# Editing an antibody against a LuxR family regulator

The target was a bacterial LuxR family regulatory protein from Nocardiaceae, possibly a single domain of it.

Target sequence: MEFVQSTRMAPTCMAHVRGRRVNSRTPRLSAREIEVLLTWLRADSKQEVALELRVGVGTVNTHISRIRTKYINVGRPAPTKAALFARAIQDGHTTLDEW

Starting antibody Fv, with heavy (H:) and light (L:) chains each numbered sequentially: VH: EVQLVESGGGLVQPGGSLRLSCAASGYISSKYYYHWVRQAPGKGLEWVGMIYRSTGYTRFNPNFKDRFTISADTSKNTAYLQMNSLRAEDTAVYYCATSGFPRFALDYWGQGTLVTVSS VL: DIQMTQSPSSLSASVGDRVTITCKSSQSINYGINYELRVAWYQQKPGKAPKLLIYWADLLFSGVPSRFSGSGSGTDFTLTISSLQPEDFATYYCQQFLNSLFTFGQGTKVEIK

In silico complex, binder last:
């Protein structure tokens, strides 16, 4: 259990029981990785993501693959877009109200 | 490339009404917002509000008193700002801009259209 | 009721100077457990629309020169121009997105000395 002071009142809990997460398996994603993830989750195709972020589709594929590998490495695999969406909600990168 | 062109500005008397248009060209995701941002002469930027392109959901700066309405016509790729009961302090350049989840930063801007409210 | 307060309101600088502009939010900006911060910076020249420079506090927008950088957390945010160029004389605005609202700072005018 954790305290998270957020203006959006995010459900993510990082107990301030001693000021830390007790047993988090949250992968460390960079701000850019989180941007790619969330853009992908709202997009109908990876081409749309590529146009939005002004990168090649290959770059989008590489980022998504790396994000999935990071989830595998923490024992929380996300092989589908729906699983990635669940991970993004669980980890507080987005909220249901934003969808 | 995305281009936004505002139109409909001009001189109007206090108490009058004016409708601004923002015509978009190029590709913009249907999951983007149109925004209106104004700037009074010599002053800073003030966010007026936004509309979600796909559903028409709107959100306004709480400092406004329901005198302004934002709408969109998806078939024309155009957003509108309806301004009623205009006052001298509404004199400003009105910009159209866009943003979307997850950035929520204003990435494309039009050139602005001047609205002058004066007797 | 969210306010963004910029400082200074204006500054004079020479080409080549390092310039720092600060912005302070009336509320702490925390979003998600990785602390992505929805703060942006814009440049505006007279008679022109603003242009996006930085988003999420420190991510450089496409096509923006690398001499621009952003930083900050909580309530305090900074835009830095590492070596001021002639085309950088402009007014700079911070902006936050919180609770589905956009809020701009008052602006900082950077003038030639």

Every structure and outcome here came from computer prediction, with no experiment behind it.

## Round 1: H:Gly100→Tyr

We began in CDR-H3, where H:Gly100 had no stable contact with the target. With tyrosine there, predicted binding was about the same, so the starting design remained our template, the best so far.

The ring lay against target Thr39 and Glu52 and hydrogen-bonded to Glu48 (target residues take no prefix). But the antibody shifted, separating H:Phe101 from Leu38 and breaking the H:Tyr108 bond to Arg54. Gains and losses probably cancelled.

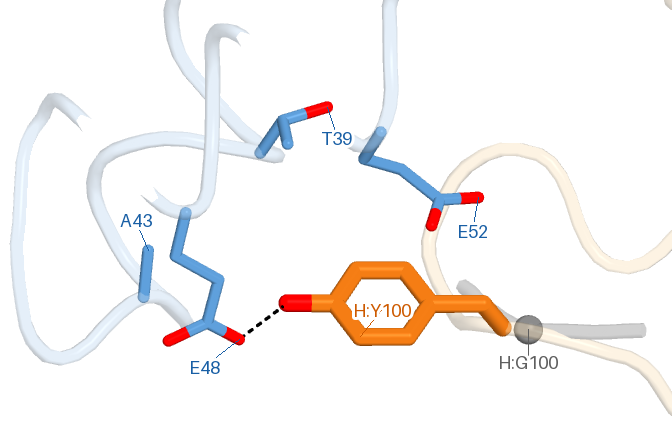
H:Gly100→Tyr beside Thr39, Glu48 and Glu52, with the old residue gray, the new one orange and target residues blue. Throughout, dashed lines are the polar contacts of just the one model drawn; the text goes by what most predictions agree on, which may be fewer bonds.

## Round 2: H:Ser29→Glu + H:Arg103→Val + L:Ser28→Thr

In CDR-H3, H:Arg103 formed a salt bridge with Glu35, though it sat near the like-charged Arg32. H:Ser29 grazed Glu48 and Glu52, and L:Ser28 had no regular partner.

This was a poorer predicted binder, and it could not be placed reliably on the target. Removing a positive charge and adding a negative one plausibly suited this acidic surface badly.

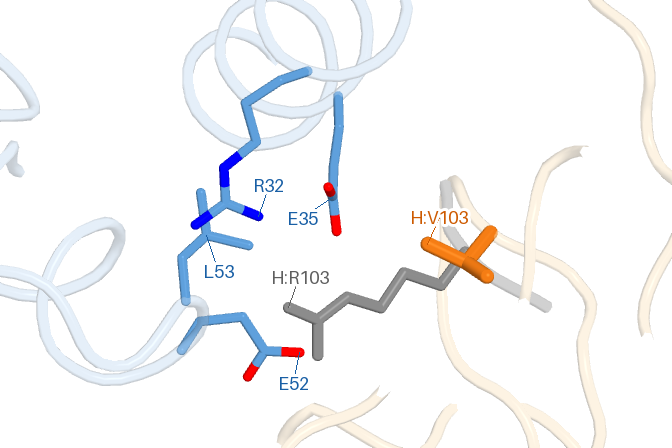
H:Arg103→Val with Arg32, Glu35, Glu52 and Leu53.

## Round 3: H:Tyr57→Lys + H:Gly100→Tyr + L:Ile33→Leu

Neither H:Tyr57 in CDR-H2 nor H:Gly100 held a contact, while L:Ile33 in CDR-L1 brushed Gly92 and His93. The three replacements gave a better predicted binder, which became the template.

H:Tyr100 repeated its earlier contacts, H:Lys57 just reached Asp97, and L:Leu33 rested on Thr26. As the antibody moved, H:Tyr33 and H:Tyr52 engaged Arg42, and L:Arg38 bonded to the His93 backbone. Since H:Tyr100 alone had changed little, the gain apparently needed at least one of its companions.

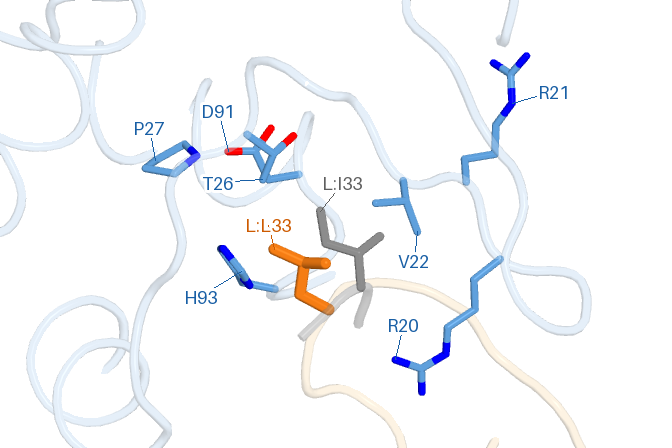
L:Ile33→Leu with Arg20, Thr26, Asp91 and His93.

## Round 4: H:Tyr52→Glu + H:Phe104→Tyr + L:Ala57→Leu

H:Tyr52 in CDR-H2 leaned on Arg42, H:Phe104 in CDR-H3 skimmed Glu98, and L:Ala57 had no partner. Out came a better predicted binder, and we carried all three forward.

H:Glu52 made a salt bridge with Arg42, H:Tyr104 hydrogen-bonded to Glu98, and L:Leu57 stayed unengaged. H:Arg103 also switched from Glu35 to target Glu52. Giving charged residues complementary partners probably helped, though no replacement was tested separately.

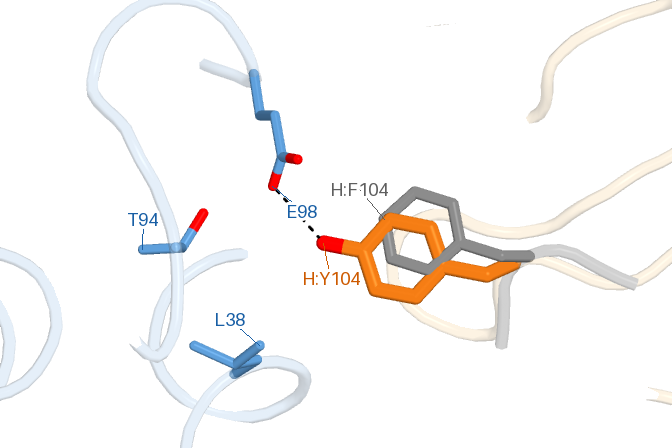
H:Phe104→Tyr with Leu38, Thr94 and Glu98.

## Round 5: H:Tyr32→Val + L:Ile29→Leu + L:Leu33→Ile

H:Tyr32 in CDR-H1 lay against target Glu52 and hydrogen-bonded to it. L:Ile29 had no stable contact, and L:Leu33 now only brushed Gly92 and His93. The variant proved a poorer predicted binder.

Valine, short and without a hydroxyl, lost target Glu52, and H:Tyr100 let go of Glu48. The light-chain positions remained marginal, so the missing tyrosine seemed the likeliest cause.

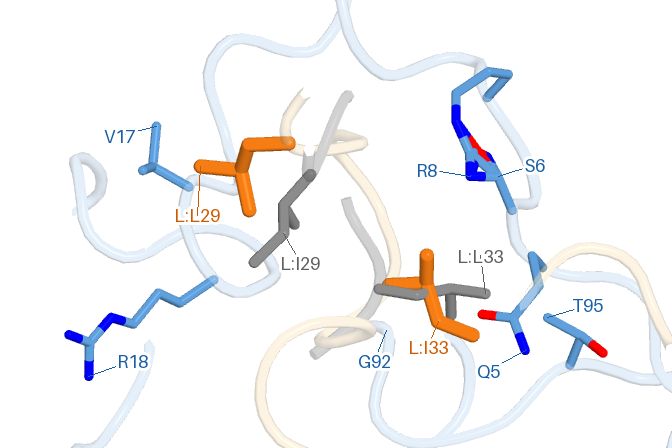
L:Leu33→Ile + L:Ile29→Leu with Val17, Arg18, Gly92 and Thr95.

## Round 6: H:Ser29→Lys + H:Tyr100→Phe + H:Arg103→Ser

H:Ser29 grazed Glu48, and H:Tyr100 hydrogen-bonded to it while resting on target Glu52. H:Arg103 held that second glutamate by both side chain and backbone. Replacing them produced a poorer predicted binder.

H:Lys29 reached target Glu52, but phenylalanine lost the Glu48 bond and serine found no partner. H:Lys31 and H:Tyr32 lost contacts too, suggesting that these polar interactions supported one another.

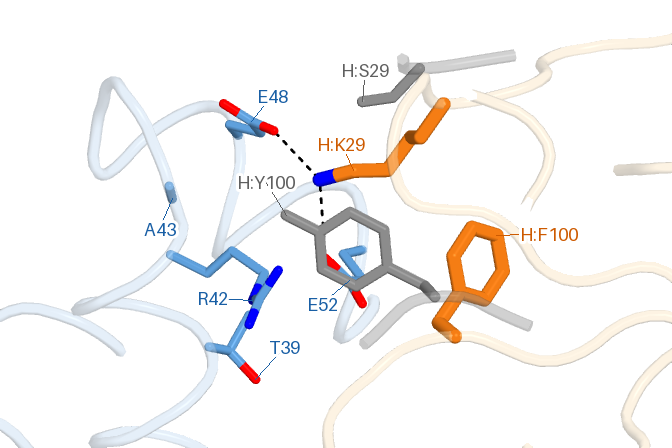
H:Tyr100→Phe + H:Ser29→Lys with Thr39, Arg42, Glu48 and Glu52.

## Round 7: H:Lys31→Tyr + L:Glu36→Asp + L:Leu37→Arg

H:Lys31 in CDR-H1 lay along Arg42 and formed salt bridges with Asp44 and Glu48. In CDR-L1, L:Leu37 touched Ala31 and L:Glu36 was unpaired. Here the template outranked a poorer predicted binder.

Tyrosine still met Arg42 but could not replace the salt bridges. L:Arg37 scarcely reached Ala31, and L:Asp36 stayed free. The lost charge pairing probably mattered, perhaps alongside the lost leucine contact.

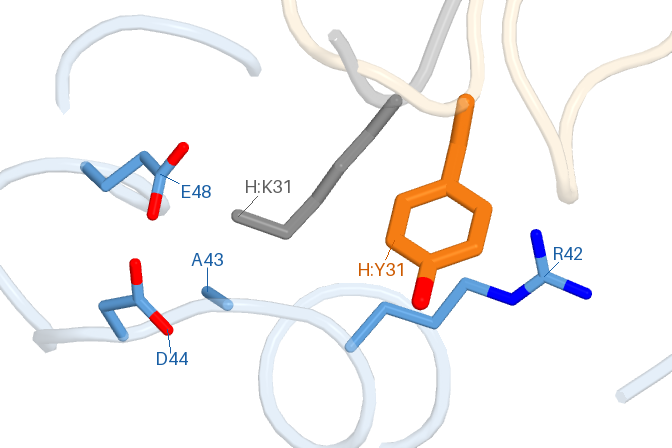
H:Lys31→Tyr with Arg42, Asp44 and Glu48.

## Round 8: H:Pro102→Ala + L:Tyr31→Val + L:Leu59→Trp

H:Pro102 sat on Leu38 and Thr39, while L:Leu59 in CDR-L2 covered Ala31, Arg32 and Glu35 along the same helix. L:Tyr31 had no lasting contact. The result was a far poorer predicted binder.

Alanine kept proline's partners and valine grazed Arg20, but tryptophan retained only Arg32. Hydrogen bonds from L:Tyr55 to Glu35 and H:Tyr108 to Arg54 disappeared. The bulky ring may have fitted badly, or CDR-H3 may have missed proline's rigidity.

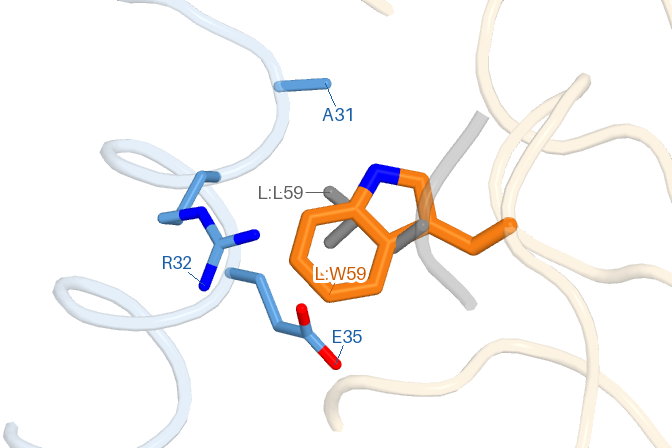
L:Leu59→Trp with Ala31, Arg32 and Glu35.

## Round 9: L:Asp58→Ser

L:Asp58, in CDR-L2, only just reached Ala31. Serine made the antibody a better predicted binder and entered the template.

It touched Ala31 just as lightly, so contacts did not explain the gain. Shedding a negative charge near an acid-rich surface was one possibility.

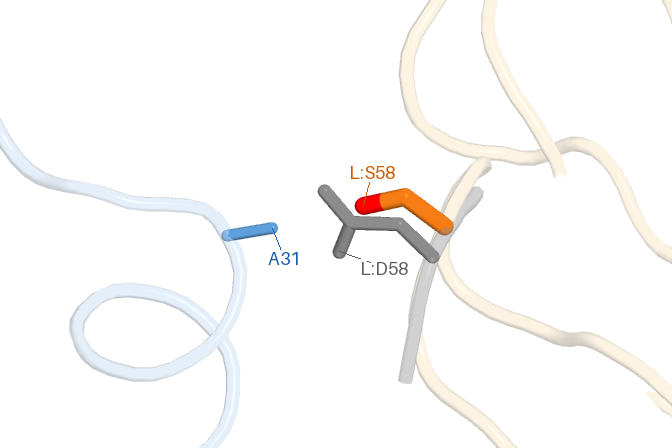
L:Asp58→Ser beside Ala31.

## Round 10: H:Tyr100→Lys + L:Asn34→Gln + L:Arg38→Gln

H:Tyr100 spanned target Glu48 and Glu52. In CDR-L1, L:Asn34 shared a backbone hydrogen bond with Gly92, and L:Arg38 held both Glu98 and the His93 backbone. These replacements left a much poorer predicted binder.

H:Lys100 formed a salt bridge with target Glu52, but H:Lys31 and H:Tyr32 lost contacts. L:Gln34 merely rested on His93, and L:Gln38 came free. One new charge pair apparently could not offset losses on both chains.

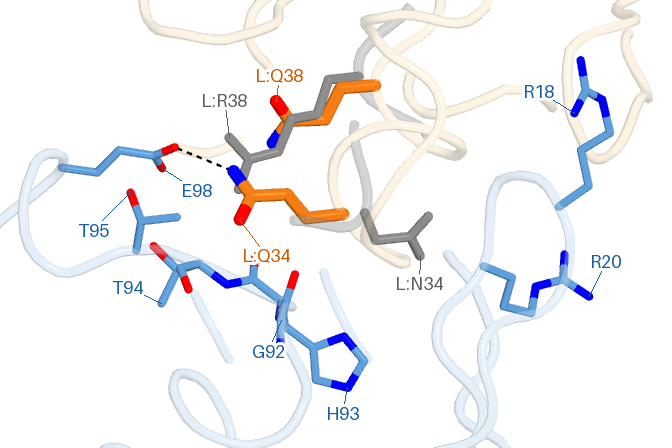
L:Asn34→Gln + L:Arg38→Gln with Gly92, His93 and Glu98.

## Round 11: H:Ser30→Asp + L:Ile29→Lys + L:Gly32→Ser + L:Leu33→Thr

H:Ser30 and L:Ile29 had no steady partners. Along a target loop, L:Gly32 skimmed Gly92 and L:Leu33 now rested on Thr95. Together the four gave a better predicted binder, our next template.

L:Thr33 lay against both Thr94 and Thr95, L:Ser32 brushed Gly92 and Thr95, and the two new charges stayed unpaired. Small polar residues may have suited this loop, but the credit belonged to the group.

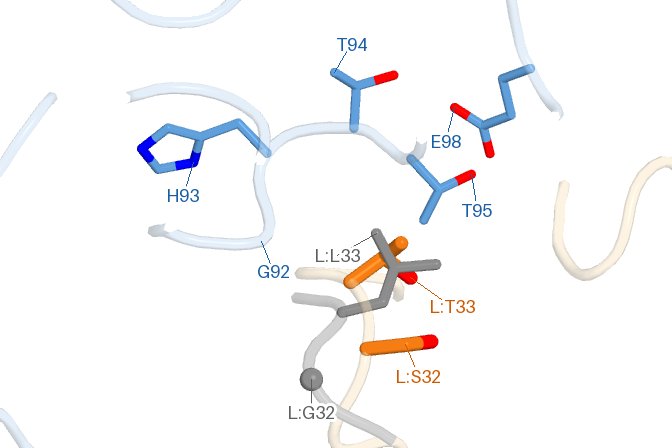
L:Leu33→Thr + L:Gly32→Ser with Gly92, Thr94 and Thr95.

## Round 12: H:Pro102→Gly + H:Arg103→Pro + L:Thr33→Tyr + L:Asn34→Asp

H:Pro102 covered Leu38 and Thr39, and H:Arg103 gripped target Glu52. L:Thr33 met Thr94 and Thr95, while L:Asn34 bonded to Gly92 and His93. We obtained a poorer predicted binder.

Both new heavy-chain residues only grazed Arg42. L:Tyr33 turned toward Val17, Arg20 and Gly92, and L:Asp34 touched His93 without those hydrogen bonds. Moving the proline probably reshaped CDR-H3, on top of removing a salt bridge.

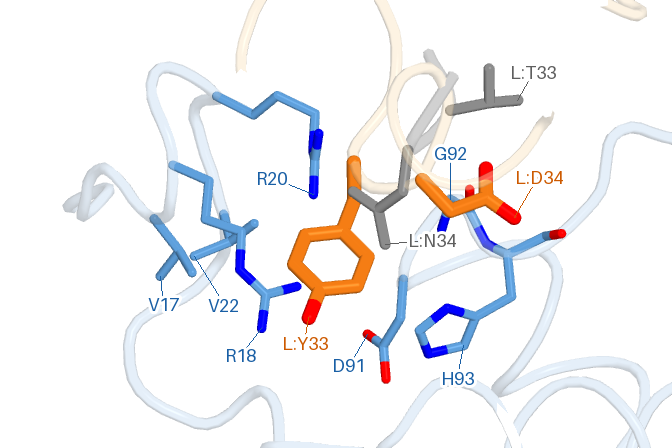
L:Thr33→Tyr + L:Asn34→Asp with Val17, Arg20, Gly92 and His93, the old binder overlaid on the new pose.

## Round 13: H:Tyr100→Gln + H:Tyr108→Gln + L:Glu36→Tyr + L:Ser58→Val

H:Tyr100 contacted target Thr39, Glu48 and Glu52, and H:Tyr108 bonded to Arg54. L:Glu36 by now paired with Arg20, while L:Ser58 brushed Ala31. A poorer predicted binder emerged.

H:Gln100 bonded only to target Glu52, H:Gln108 and L:Tyr36 had no partners, and L:Val58 still brushed Ala31. Glutamine can hydrogen-bond, but it seemingly could not stand in for tyrosine's reach and flat surface.

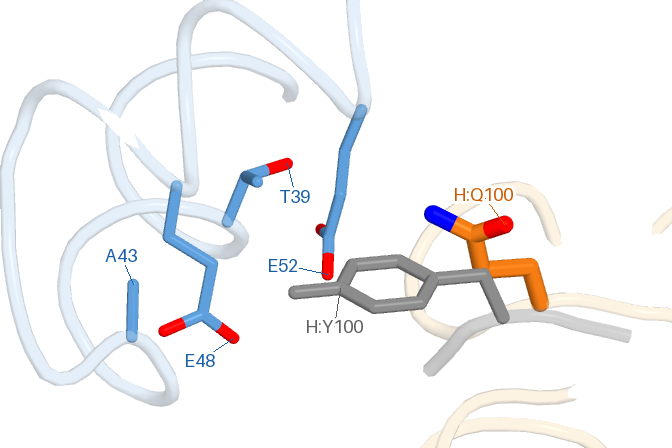
H:Tyr100→Gln with Thr39, Glu48 and Glu52.

## Round 14: L:Ser32→Thr

L:Ser32 lightly touched Gly92 and Thr95. With threonine, the antibody was neither a better nor a poorer predicted binder, and serine stayed.

Threonine did hydrogen-bond to the Gly92 backbone. Such a bond may gain little when it simply replaces one to water.

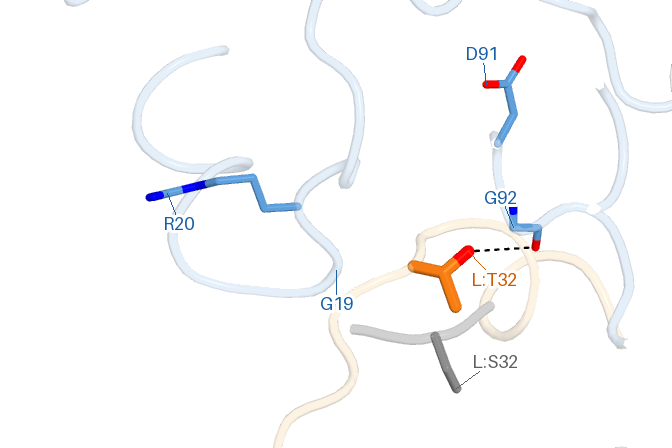
L:Ser32→Thr with Arg20, Asp91 and Gly92, the old binder overlaid on the new pose.

## Round 15: H:Lys31→Asp + H:Glu52→Trp + L:Arg38→Lys

All three original residues made salt bridges: H:Lys31 with Asp44 and Glu48, H:Glu52 with Arg42, and L:Arg38 with Glu98. The combination was a poorer predicted binder.

H:Asp31 took over the pairing with Arg42, and H:Trp52 lay against Arg42 and Trp99. L:Lys38 kept the His93 backbone bond but lost Glu98. The new contacts probably could not make up for leaving those acids without their partners.

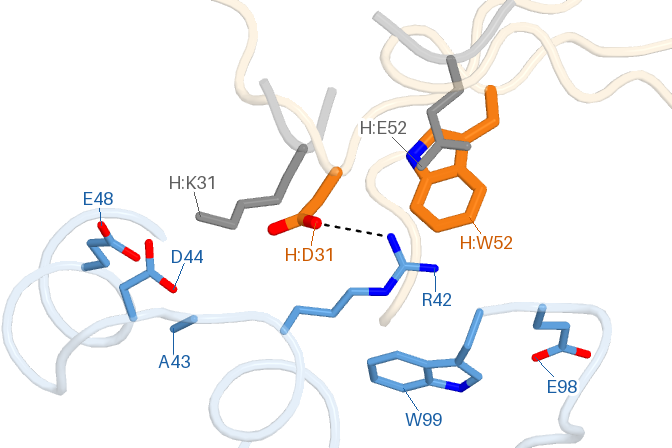
H:Lys31→Asp + H:Glu52→Trp with Arg42, Asp44, Glu48 and Trp99.

## Round 16: H:Tyr100→Ser + L:Ser32→Gly + L:Asn99→Ser

H:Tyr100 still touched target Thr39, Glu48 and Glu52. L:Ser32 skimmed Gly92 and Thr95, and L:Asn99 in CDR-L3 had no partner. The replacements yielded a poorer predicted binder.

H:Ser100 hardly reached target Glu52, and the light-chain contacts changed little. H:Lys31 and H:Tyr32 lost contacts, as in every variant that removed H:Tyr100. Though neutral when first added alone, that tyrosine seemed to have become a brace for its neighbors.

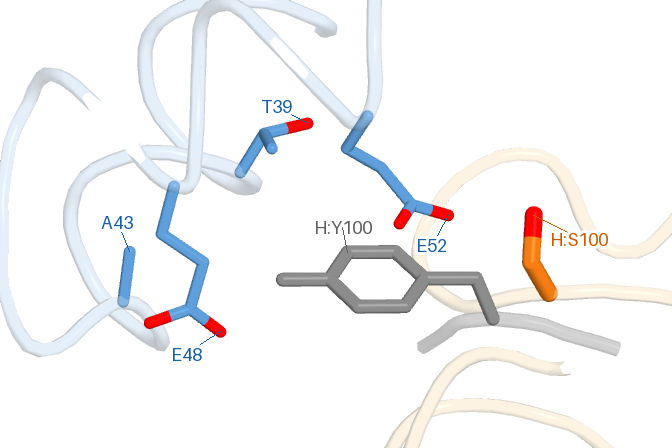
H:Tyr100→Ser with Thr39, Glu48 and Glu52.

## What the predictions favored

The best design came from round 11 and built on rounds 3, 4 and 9. It was a far better predicted binder than the start, with a confidently modelled interface.

Final sequence: VH: EVQLVESGGGLVQPGGSLRLSCAASGYISDKYYYHWVRQAPGKGLEWVGMIERSTGKTRFNPNFKDRFTISADTSKNTAYLQMNSLRAEDTAVYYCATSYFPRYALDYWGQGTLVTVSS VL: DIQMTQSPSSLSASVGDRVTITCKSSQSKNYSTNYELRVAWYQQKPGKAPKLLIYWLSLLFSGVPSRFSGSGSGTDFTLTISSLQPEDFATYYCQQFLNSLFTFGQGTKVEIK

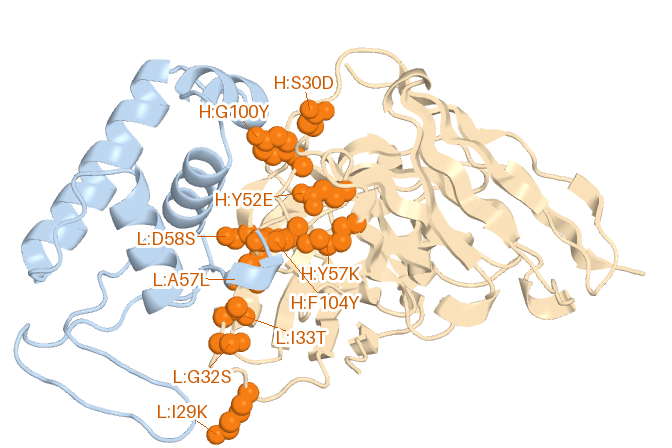
The final complex, with the target pale blue, the binder pale orange and side chains that differ from the start as orange spheres.

Most replacements came in groups, so these preferences were largely inferred. Against target Asp44, Glu48 and Glu52, the predictions favored positive charges at H:Lys31 and H:Arg103, with hydrogen-bonding rings at H:Tyr32 and H:Tyr100. Glu98 was served by L:Arg38 and H:Tyr104, and Arg42 by the acidic H:Glu52.

Along the helix from Ala31 to Arg42, the favored design used the nonpolar surfaces of H:Phe101, H:Pro102, L:Trp56 and L:Leu59. L:Tyr55 added a bond to Glu35, and H:Tyr108 one to Arg54. The loop from Gly92 to Thr95 took the small polar L:Thr33 and L:Asn34, while L:Ser58 was preferred over aspartate.

The predictions argued against stripping positive partners from the target's acids, replacing the central tyrosines or H:Pro102, and adding bulk at L:Leu59. A new contact was not enough by itself, particularly when it displaced existing ones.